# Mutating a nanobody against a Paenibacillus Ig-like domain

The target is a bacterial Ig-like domain-containing protein from Paenibacillus dendritiformis, and the sequence used may be a single domain of it.

Target sequence: MTDTLLVPLFVPPNEVNARLAVNSPPEGSHRTALTLYNAGPADLQLGYGYDLYRAENENWVPVPFTQAVPAVGIHIEPGGTFDETITLPRGLESGRYRVVKRFSAFLSDKVVDLAADFEIQ

The binder is a nanobody (VHH), numbered sequentially rather than by an antibody scheme.

Starting nanobody: QVQLVESGGGLVQAGGSLRLSCAASGSTISTYNTGWYRQAPGKERELVAAISYDGDRIYYADSVKGRFTISRDNAKNTVYLQMNSLKPEDTAVYYCAAYDFSTQKTYWGQGTQVTVSS

Modelled complex:
């Protein structure tokens, strides 16, 4: 697993502490590995969906795509790790991309986004 | 999209009991984490009790442990909160909540008032 930039979006430091990593896909592949590590004390809840952005000039531009997100829940206990292989949309241009995973603490109504960057060759 | 309607609130004397129901429609709750929140005037909304979609995780706020019981009936598409030994500090609007893993959004009912007189 290749670590990438961990950027906690909208997360207060003392309530949720989690880390997202994503690999750049191998050449010719539209599948890659993603890991979410729960370094904090809260039990986390999330689904399989993700958002994708492409770096264009000085902006992150949304990459729209259709996802069939299963109605399957994931919980990550404190100190636990969730690993998945994500399927990227086909036909992505070469460049730098950002995946965003959305989750929350099981006992909280506050939504957290984490981002990690990867490359398409 | 799931829709949630609470019922069972009302006025009760301290020491009494109430049972709240949260009827869901538009989706089955069998794949949702569900729970009950409450909000008293001038206070922040707080999570009271929650139960995971598979029933393996159950949470109670410290202030209600031993007095309140969350349960769900997937066949009736309904979540329940049994509230026993009620205290005036339990007075609040109680909201049902359901977390949809596919949309990653929480859906809320409109709330039911619970008032506990001393």
């Amino acid at each position: 697993m290749t670590d990438t930039l961990l950027v906690p979006l909208f997360v207060p430091p003392n309530e949720v502490n989690a880390r997202l990593a994503v690999n750049s896909p191998p050449e010719g592949s539209h599948r890659t590995a993603l890991t979410l590590y729960n370094a904090g004390p809260a039990d986390l809840q999330l689904g399989y969906g993700y958002d994708l952005y492409r770096a264009e000039n000085e902006n992150w531009v949304p990459v729209p795509f259709t996802q069939a997100v299963p109605a399957v829940g994931i919980h990550i206990e404190p100190g636990g790790t969730f690993d998945e292989t994500i399927t990227l949309p086909r036909g992505l241009e070469s460049g730098r991309y950002r995946v965003v995973k959305r989750f929350s603490a099981f006992l909280s109504d506050k939504v957290v986004d984490l981002a990690a960057d990867f490359e398409i060759q | 999209q799931v829709q949630l309607v609470e019922s069972g609130g009302g006025l009760v004397q301290a020491g009494g009991s109430l049972r709240l129901s949260c009827a869901a429609s538009g989706s089955t709750i069998s794949t949702y984490n569900t729970g009950w929140y409450r909000q008293a005037p001038g206070k922040e909304r707080e999570l009271v009790a929650a139960i995971s979609y598979d029933g393996d995780r159950i949470y109670y706020a410290d202030s209600v442990k031993g007095r309140f019981t969350i349960s769900r009936d997937n066949a009736k598409n309904t979540v329940y909160l049994q509230m026993n030994s009620l205290k005036p500090e339990d007075t609040a609007v109680y909201y049902c909540a359901a977390y949809d893993f596919s949309t990653q959004k929480t859906y809320w009912g409109q709330g039911t008032q619970v008032t506990v007189s001393s």

The site on the target includes strand residues Q45 to G47, I74 to I76 and R102 to S104. Loops add the acidic D43 and E77, the stretch from A71 to G73, and F106 to D109 with nearby V111.

Every structure and binding outcome here comes from computation, not measurement. Each round mutates the parent, meaning the best design so far.

## Round 1: T106L

With T106L, binding would probably improve. The binder's T106, in CDR3, has no steady contact, whereas leucine rests against the target's L107 and D109. The longer, nonpolar side chain plausibly fills space that threonine cannot reach. Elsewhere, the binder's Q104 gains a hydrogen bond to the backbone of target G47, and its Y53 loses some packing with target G73. This variant becomes the parent.

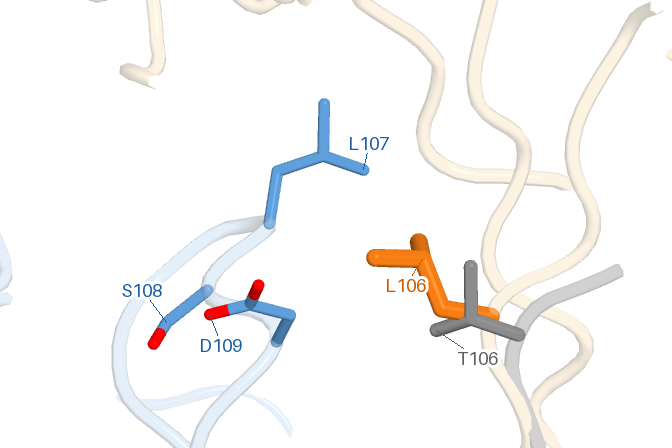
T106L beside target L107, S108 and D109, with the old side chain gray, the new one orange and target residues blue. Dashes in these pictures mark polar contacts in a single prediction; the description keeps to bonds found in a majority of the models.

## Round 2: L106R

For L106R, predicted binding is far weaker than the parent's. Arginine forms a salt bridge with target D109 and a hydrogen bond to the backbone of target L107, but gives up leucine's packing with L107. The binder's F101 and Q104 also lose their hold on target G47. New polar bonds must repay the cost of shedding water, and these may not offset the lost packing. Leucine stays.

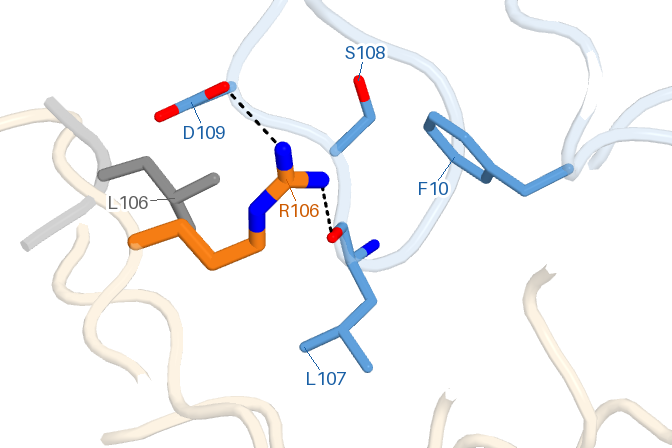
L106R with target F10, L107, S108 and D109.

## Round 3: N33Y and Q104D

Together, N33Y and Q104D push predicted binding sharply downward. In the parent, CDR1's N33 hydrogen-bonds to target Q45 and H75 and touches target F106, while CDR3's Q104 meets target G47 and R102. The variant has no reliable placement, so its contacts are unknown. Tyrosine may be too bulky, or aspartate too short and charged, but the pair cannot be separated. Both are dropped.

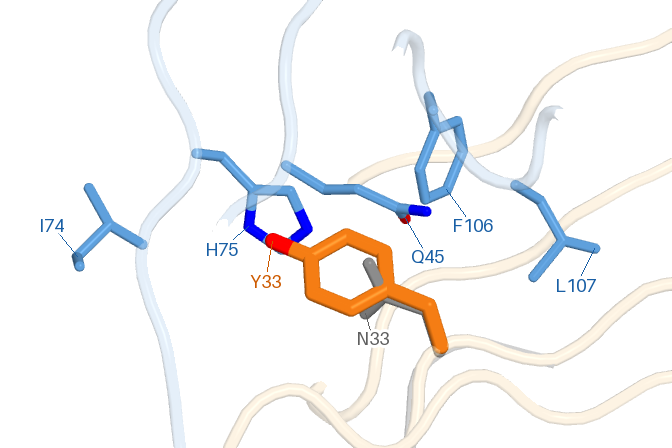
N33Y, with the variant laid onto the parent's pose, near target Q45, H75, F106 and L107.

## Round 4: F101L

The binder bearing F101L is expected to engage the target much less tightly than the parent does. The CDR3 ring of F101 lies across target L46, G47, V72 and G73, and with leucine no convincing complex emerges. Glycines leave backbone exposed, which a flat ring probably covers better than a branched chain. F101 is kept.

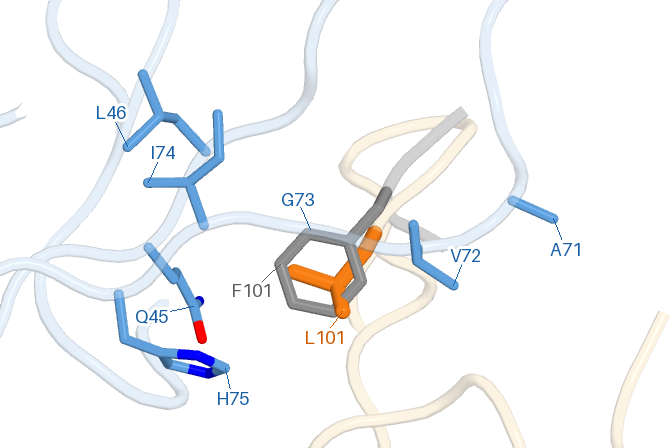
F101L with target Q45, L46, V72 and G73.

## Round 5: N33S

N33S would probably compromise binding severely. Serine only grazes target Q45, H75 and F106, and asparagine's hydrogen bonds are gone. This mutation stands alone, so it shows that position 33 itself matters. Serine is polar too, but seems too short to do the amide's job. The parent is unchanged.

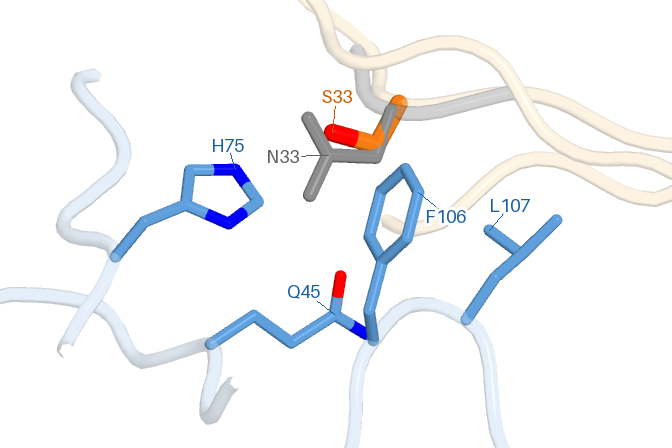
N33S with target Q45, H75, F106 and L107.

## Round 6: N33L and Y59K

The variant with N33L and Y59K has far weaker computed binding than the parent. Leucine is close to asparagine in size but cannot make its side-chain hydrogen bonds to target Q45 and H75. Lysine replaces a CDR2 ring that leans on target F106. Either loss could matter, and without a trustworthy pose neither can be singled out. Neither is carried forward.

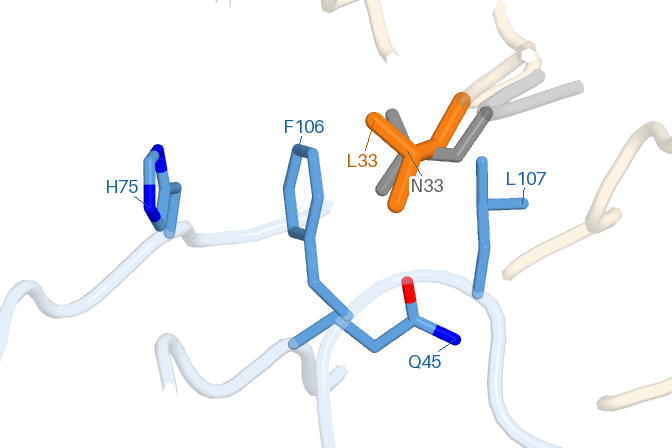
N33L with target Q45, H75, F106 and L107.

## Round 7: N33Y and Y99N

N33Y with Y99N drives predicted binding steeply down. The binder's N33 and its CDR3 residue Y99 both contact target Q45, so this pair alters a hydrogen-bond partner and an aromatic neighbor of the same residue. The variant finds no dependable position on the target, and the blame cannot be divided. The parent stands.

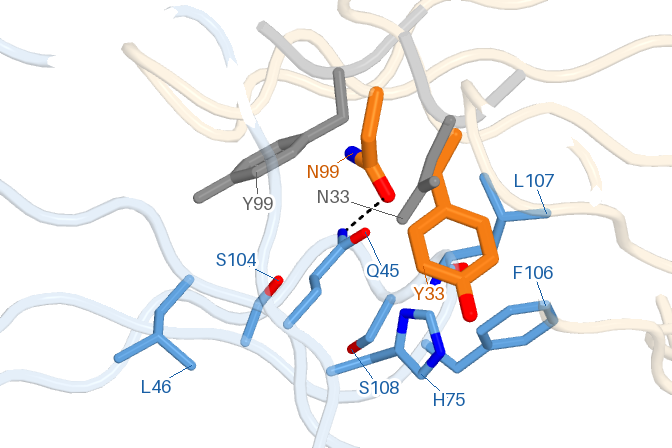
N33Y and Y99N with target Q45, H75, F106 and L107.

## Round 8: R57K

Bearing R57K, the binder is predicted to hold the target about as tightly as the parent. Lysine at this CDR2 position keeps arginine's salt bridges to target D43 and E77, along with its contacts with target H75 and F106. A long, positively charged side chain appears to be enough. With no clear gain, R57 stays.

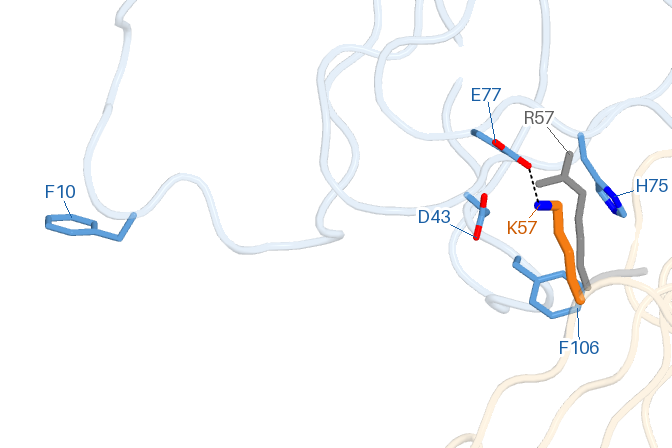
R57K with target D43, H75, E77 and F106.

## Round 9: F101R

If F101R were made, binding would probably suffer badly. Arginine puts a flexible, charged group where the ring covers the uncharged patch around target L46 and V72, and no credible binding arrangement results. Taken with F101L, this suggests that neither hydrophobicity nor size alone can replace the ring. The mutation is discarded.

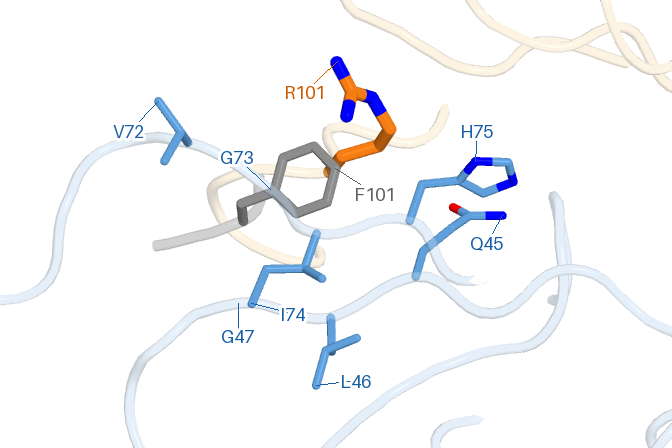
F101R with target L46, G47, V72 and G73.

## Round 10: Y99F and Q104F

With Y99F and Q104F, modelled binding is stronger than the parent's. The binder's F99 meets target Q45 as tyrosine did. Its F104 gives up glutamine's hydrogen bond to target G47, keeps contact with target R102, and reaches target L46, F103 and V111, a nonpolar group well suited to a ring.

Nearby, the binder's F101 trades target G47 for Q45, its L106 adds target S108, and its framework Y37 settles against target L107. The contacts change most at position 104, but this round cannot credit either mutation alone. Both enter the new parent.

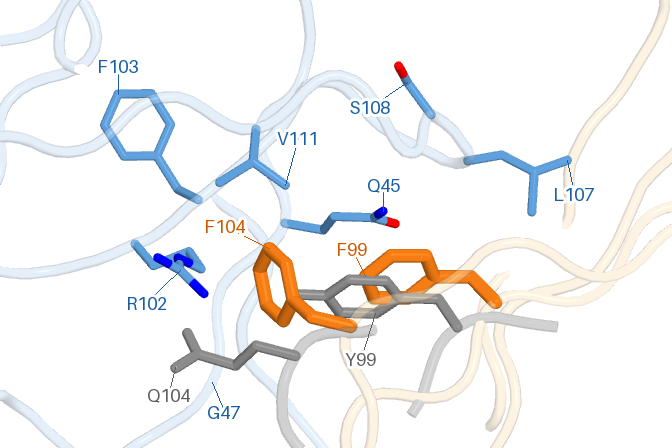
Q104F and Y99F with target Q45, R102, F103 and V111.

## Round 11: F99N

F99N sends predicted binding a long way down. The ring against target Q45 becomes a small amide, and the complex can no longer be modelled with confidence. Asparagine could in principle hydrogen-bond to glutamine, but the bulk shared by tyrosine and phenylalanine seems to matter more. F99 remains.

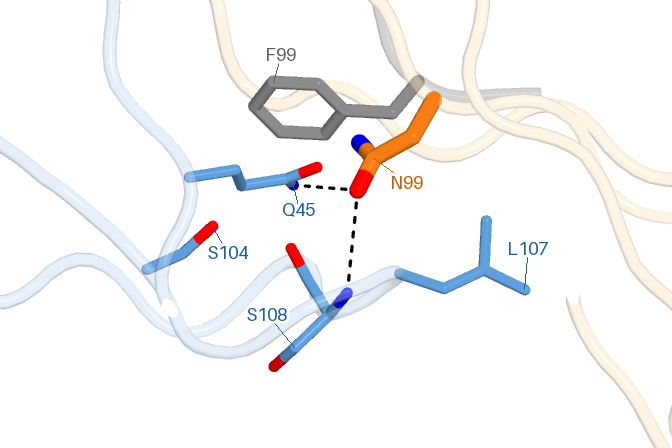
F99N with target Q45, S104, L107 and S108.

## Round 12: F104N

The binder carrying F104N is expected to engage the target less tightly than the parent. Asparagine still touches target R102 but loses L46, F103 and V111. New contacts elsewhere, such as the binder's W108 with target D109, do not make up the difference. This supports a real contribution from the ring at 104, which is retained.

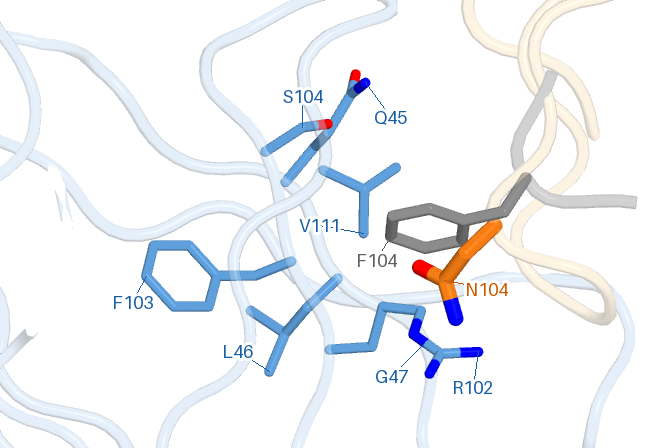
F104N with target L46, R102, F103 and V111.

## Round 13: Y59F

Y59F would probably leave binding about the same. Either ring in the binder's CDR2 lies against target F106, so the tyrosine hydroxyl appears dispensable. The parent keeps Y59.

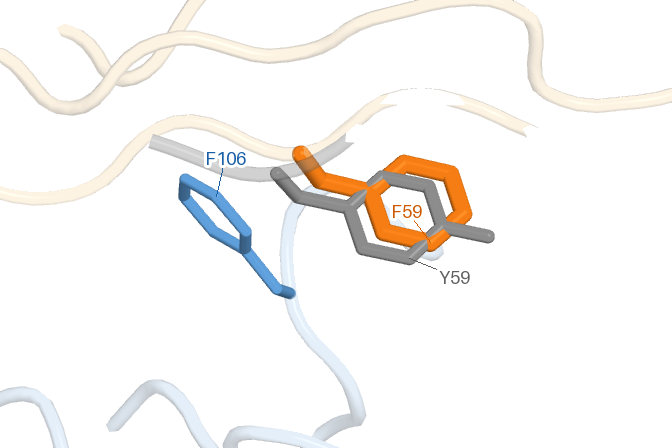
Y59F with target F106.

## Round 14: G35H

For G35H, computed binding is much weaker than the parent's. The binder's G35, in CDR1, hardly reaches target L107. Histidine does make that contact, but the nanobody shifts on the target. Despite some new contacts from CDR2, the binder's N33 loses target F106, its T31 loses target V72, and its Y37 loses a hydrogen bond to the backbone of target L107. The likely reading is that there is too little room for histidine. Glycine stays.

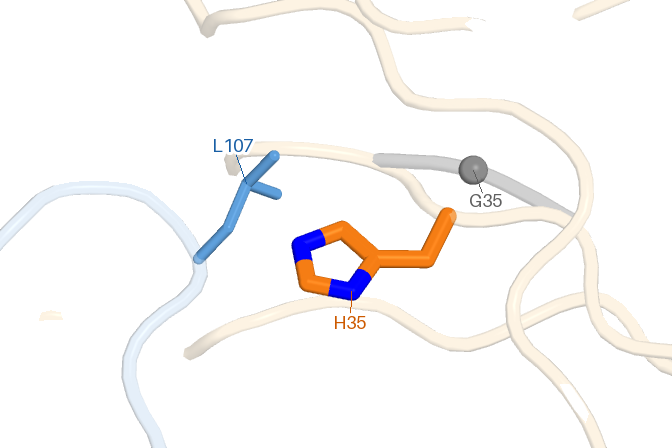
G35H near target L107, with the old binder laid onto the new pose.

## Round 15: F99T

F99T lowers predicted binding greatly. Threonine replaces the ring beside target Q45, and the model yields no reliable docking. Both small polar residues tried here fare poorly, reinforcing the inference that position 99 needs a large, probably aromatic side chain. The mutation is set aside.

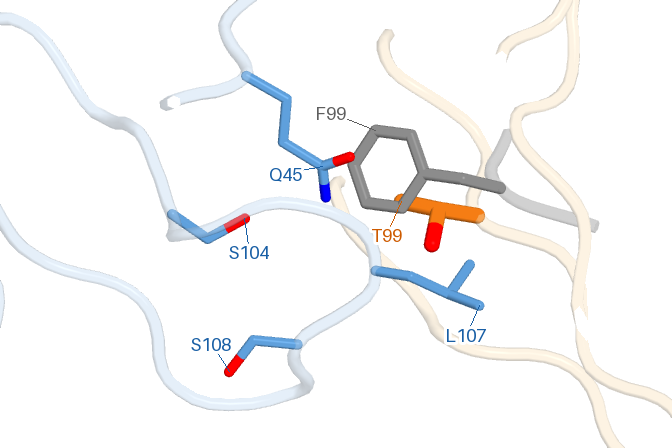
F99T with target Q45, S104, L107 and S108.

## Round 16: Y53N

With Y53N, the binder is predicted to grip the target less tightly than the parent does. The CDR2 tyrosine lies against target V72 and H75 and hydrogen-bonds to the backbone of G73. Asparagine only brushes these residues, presumably for lack of reach. The binder's S52 picks up target H75, but its T31 loses target V72. Y53 is kept.

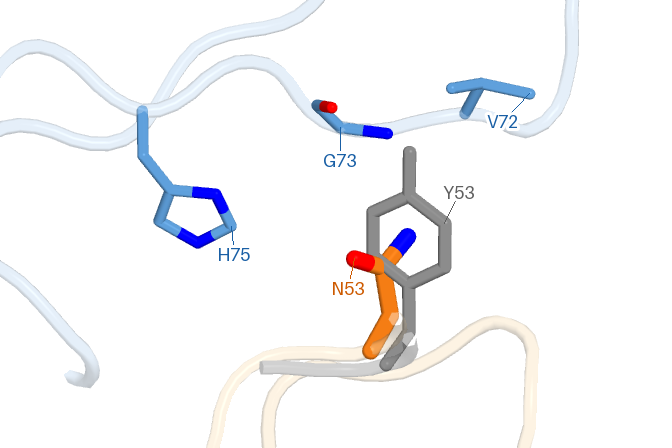
Y53N with target V72, G73 and H75.

## The final design

The best design is the round 10 variant, carrying Y99F, Q104F and T106L. Its predicted binding is far better than the starting nanobody's, although its modelled interface is only moderately confident.

Final sequence: QVQLVESGGGLVQAGGSLRLSCAASGSTISTYNTGWYRQAPGKERELVAAISYDGDRIYYADSVKGRFTISRDNAKNTVYLQMNSLKPEDTAVYYCAAFDFSTFKLYWGQGTQVTVSS

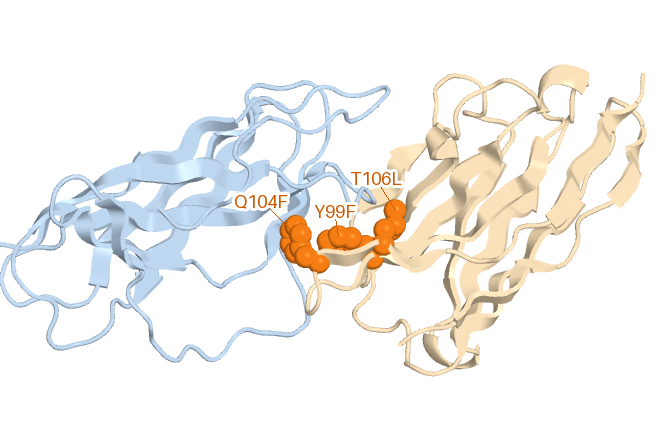
The whole final complex, with the target pale blue, the binder pale orange and side chains that differ from the start as orange spheres.

## What this target wants from a binder

The predictions favor a largely aromatic, nonpolar CDR3. That means a ring at binder position 99 against target Q45, phenylalanine at 101 over target L46, V72 and G73, phenylalanine at 104 against target L46, R102, F103 and V111, and leucine at 106 beside target L107.

In CDR1, they favor asparagine at 33, bonding to target Q45 and H75, and glycine at 35. In CDR2, they favor tyrosine at 53 by target G73 and arginine or lysine at 57 facing target D43 and E77. Either tyrosine or phenylalanine serves at 59 against target F106.

The predictions argue against shrinking the binder's rings at 53, 99, 101 or 104, shortening N33, crowding position 35, or placing arginine at 101 or 106. As L106R and G35H show, an attractive new contact can come with worse predicted binding overall.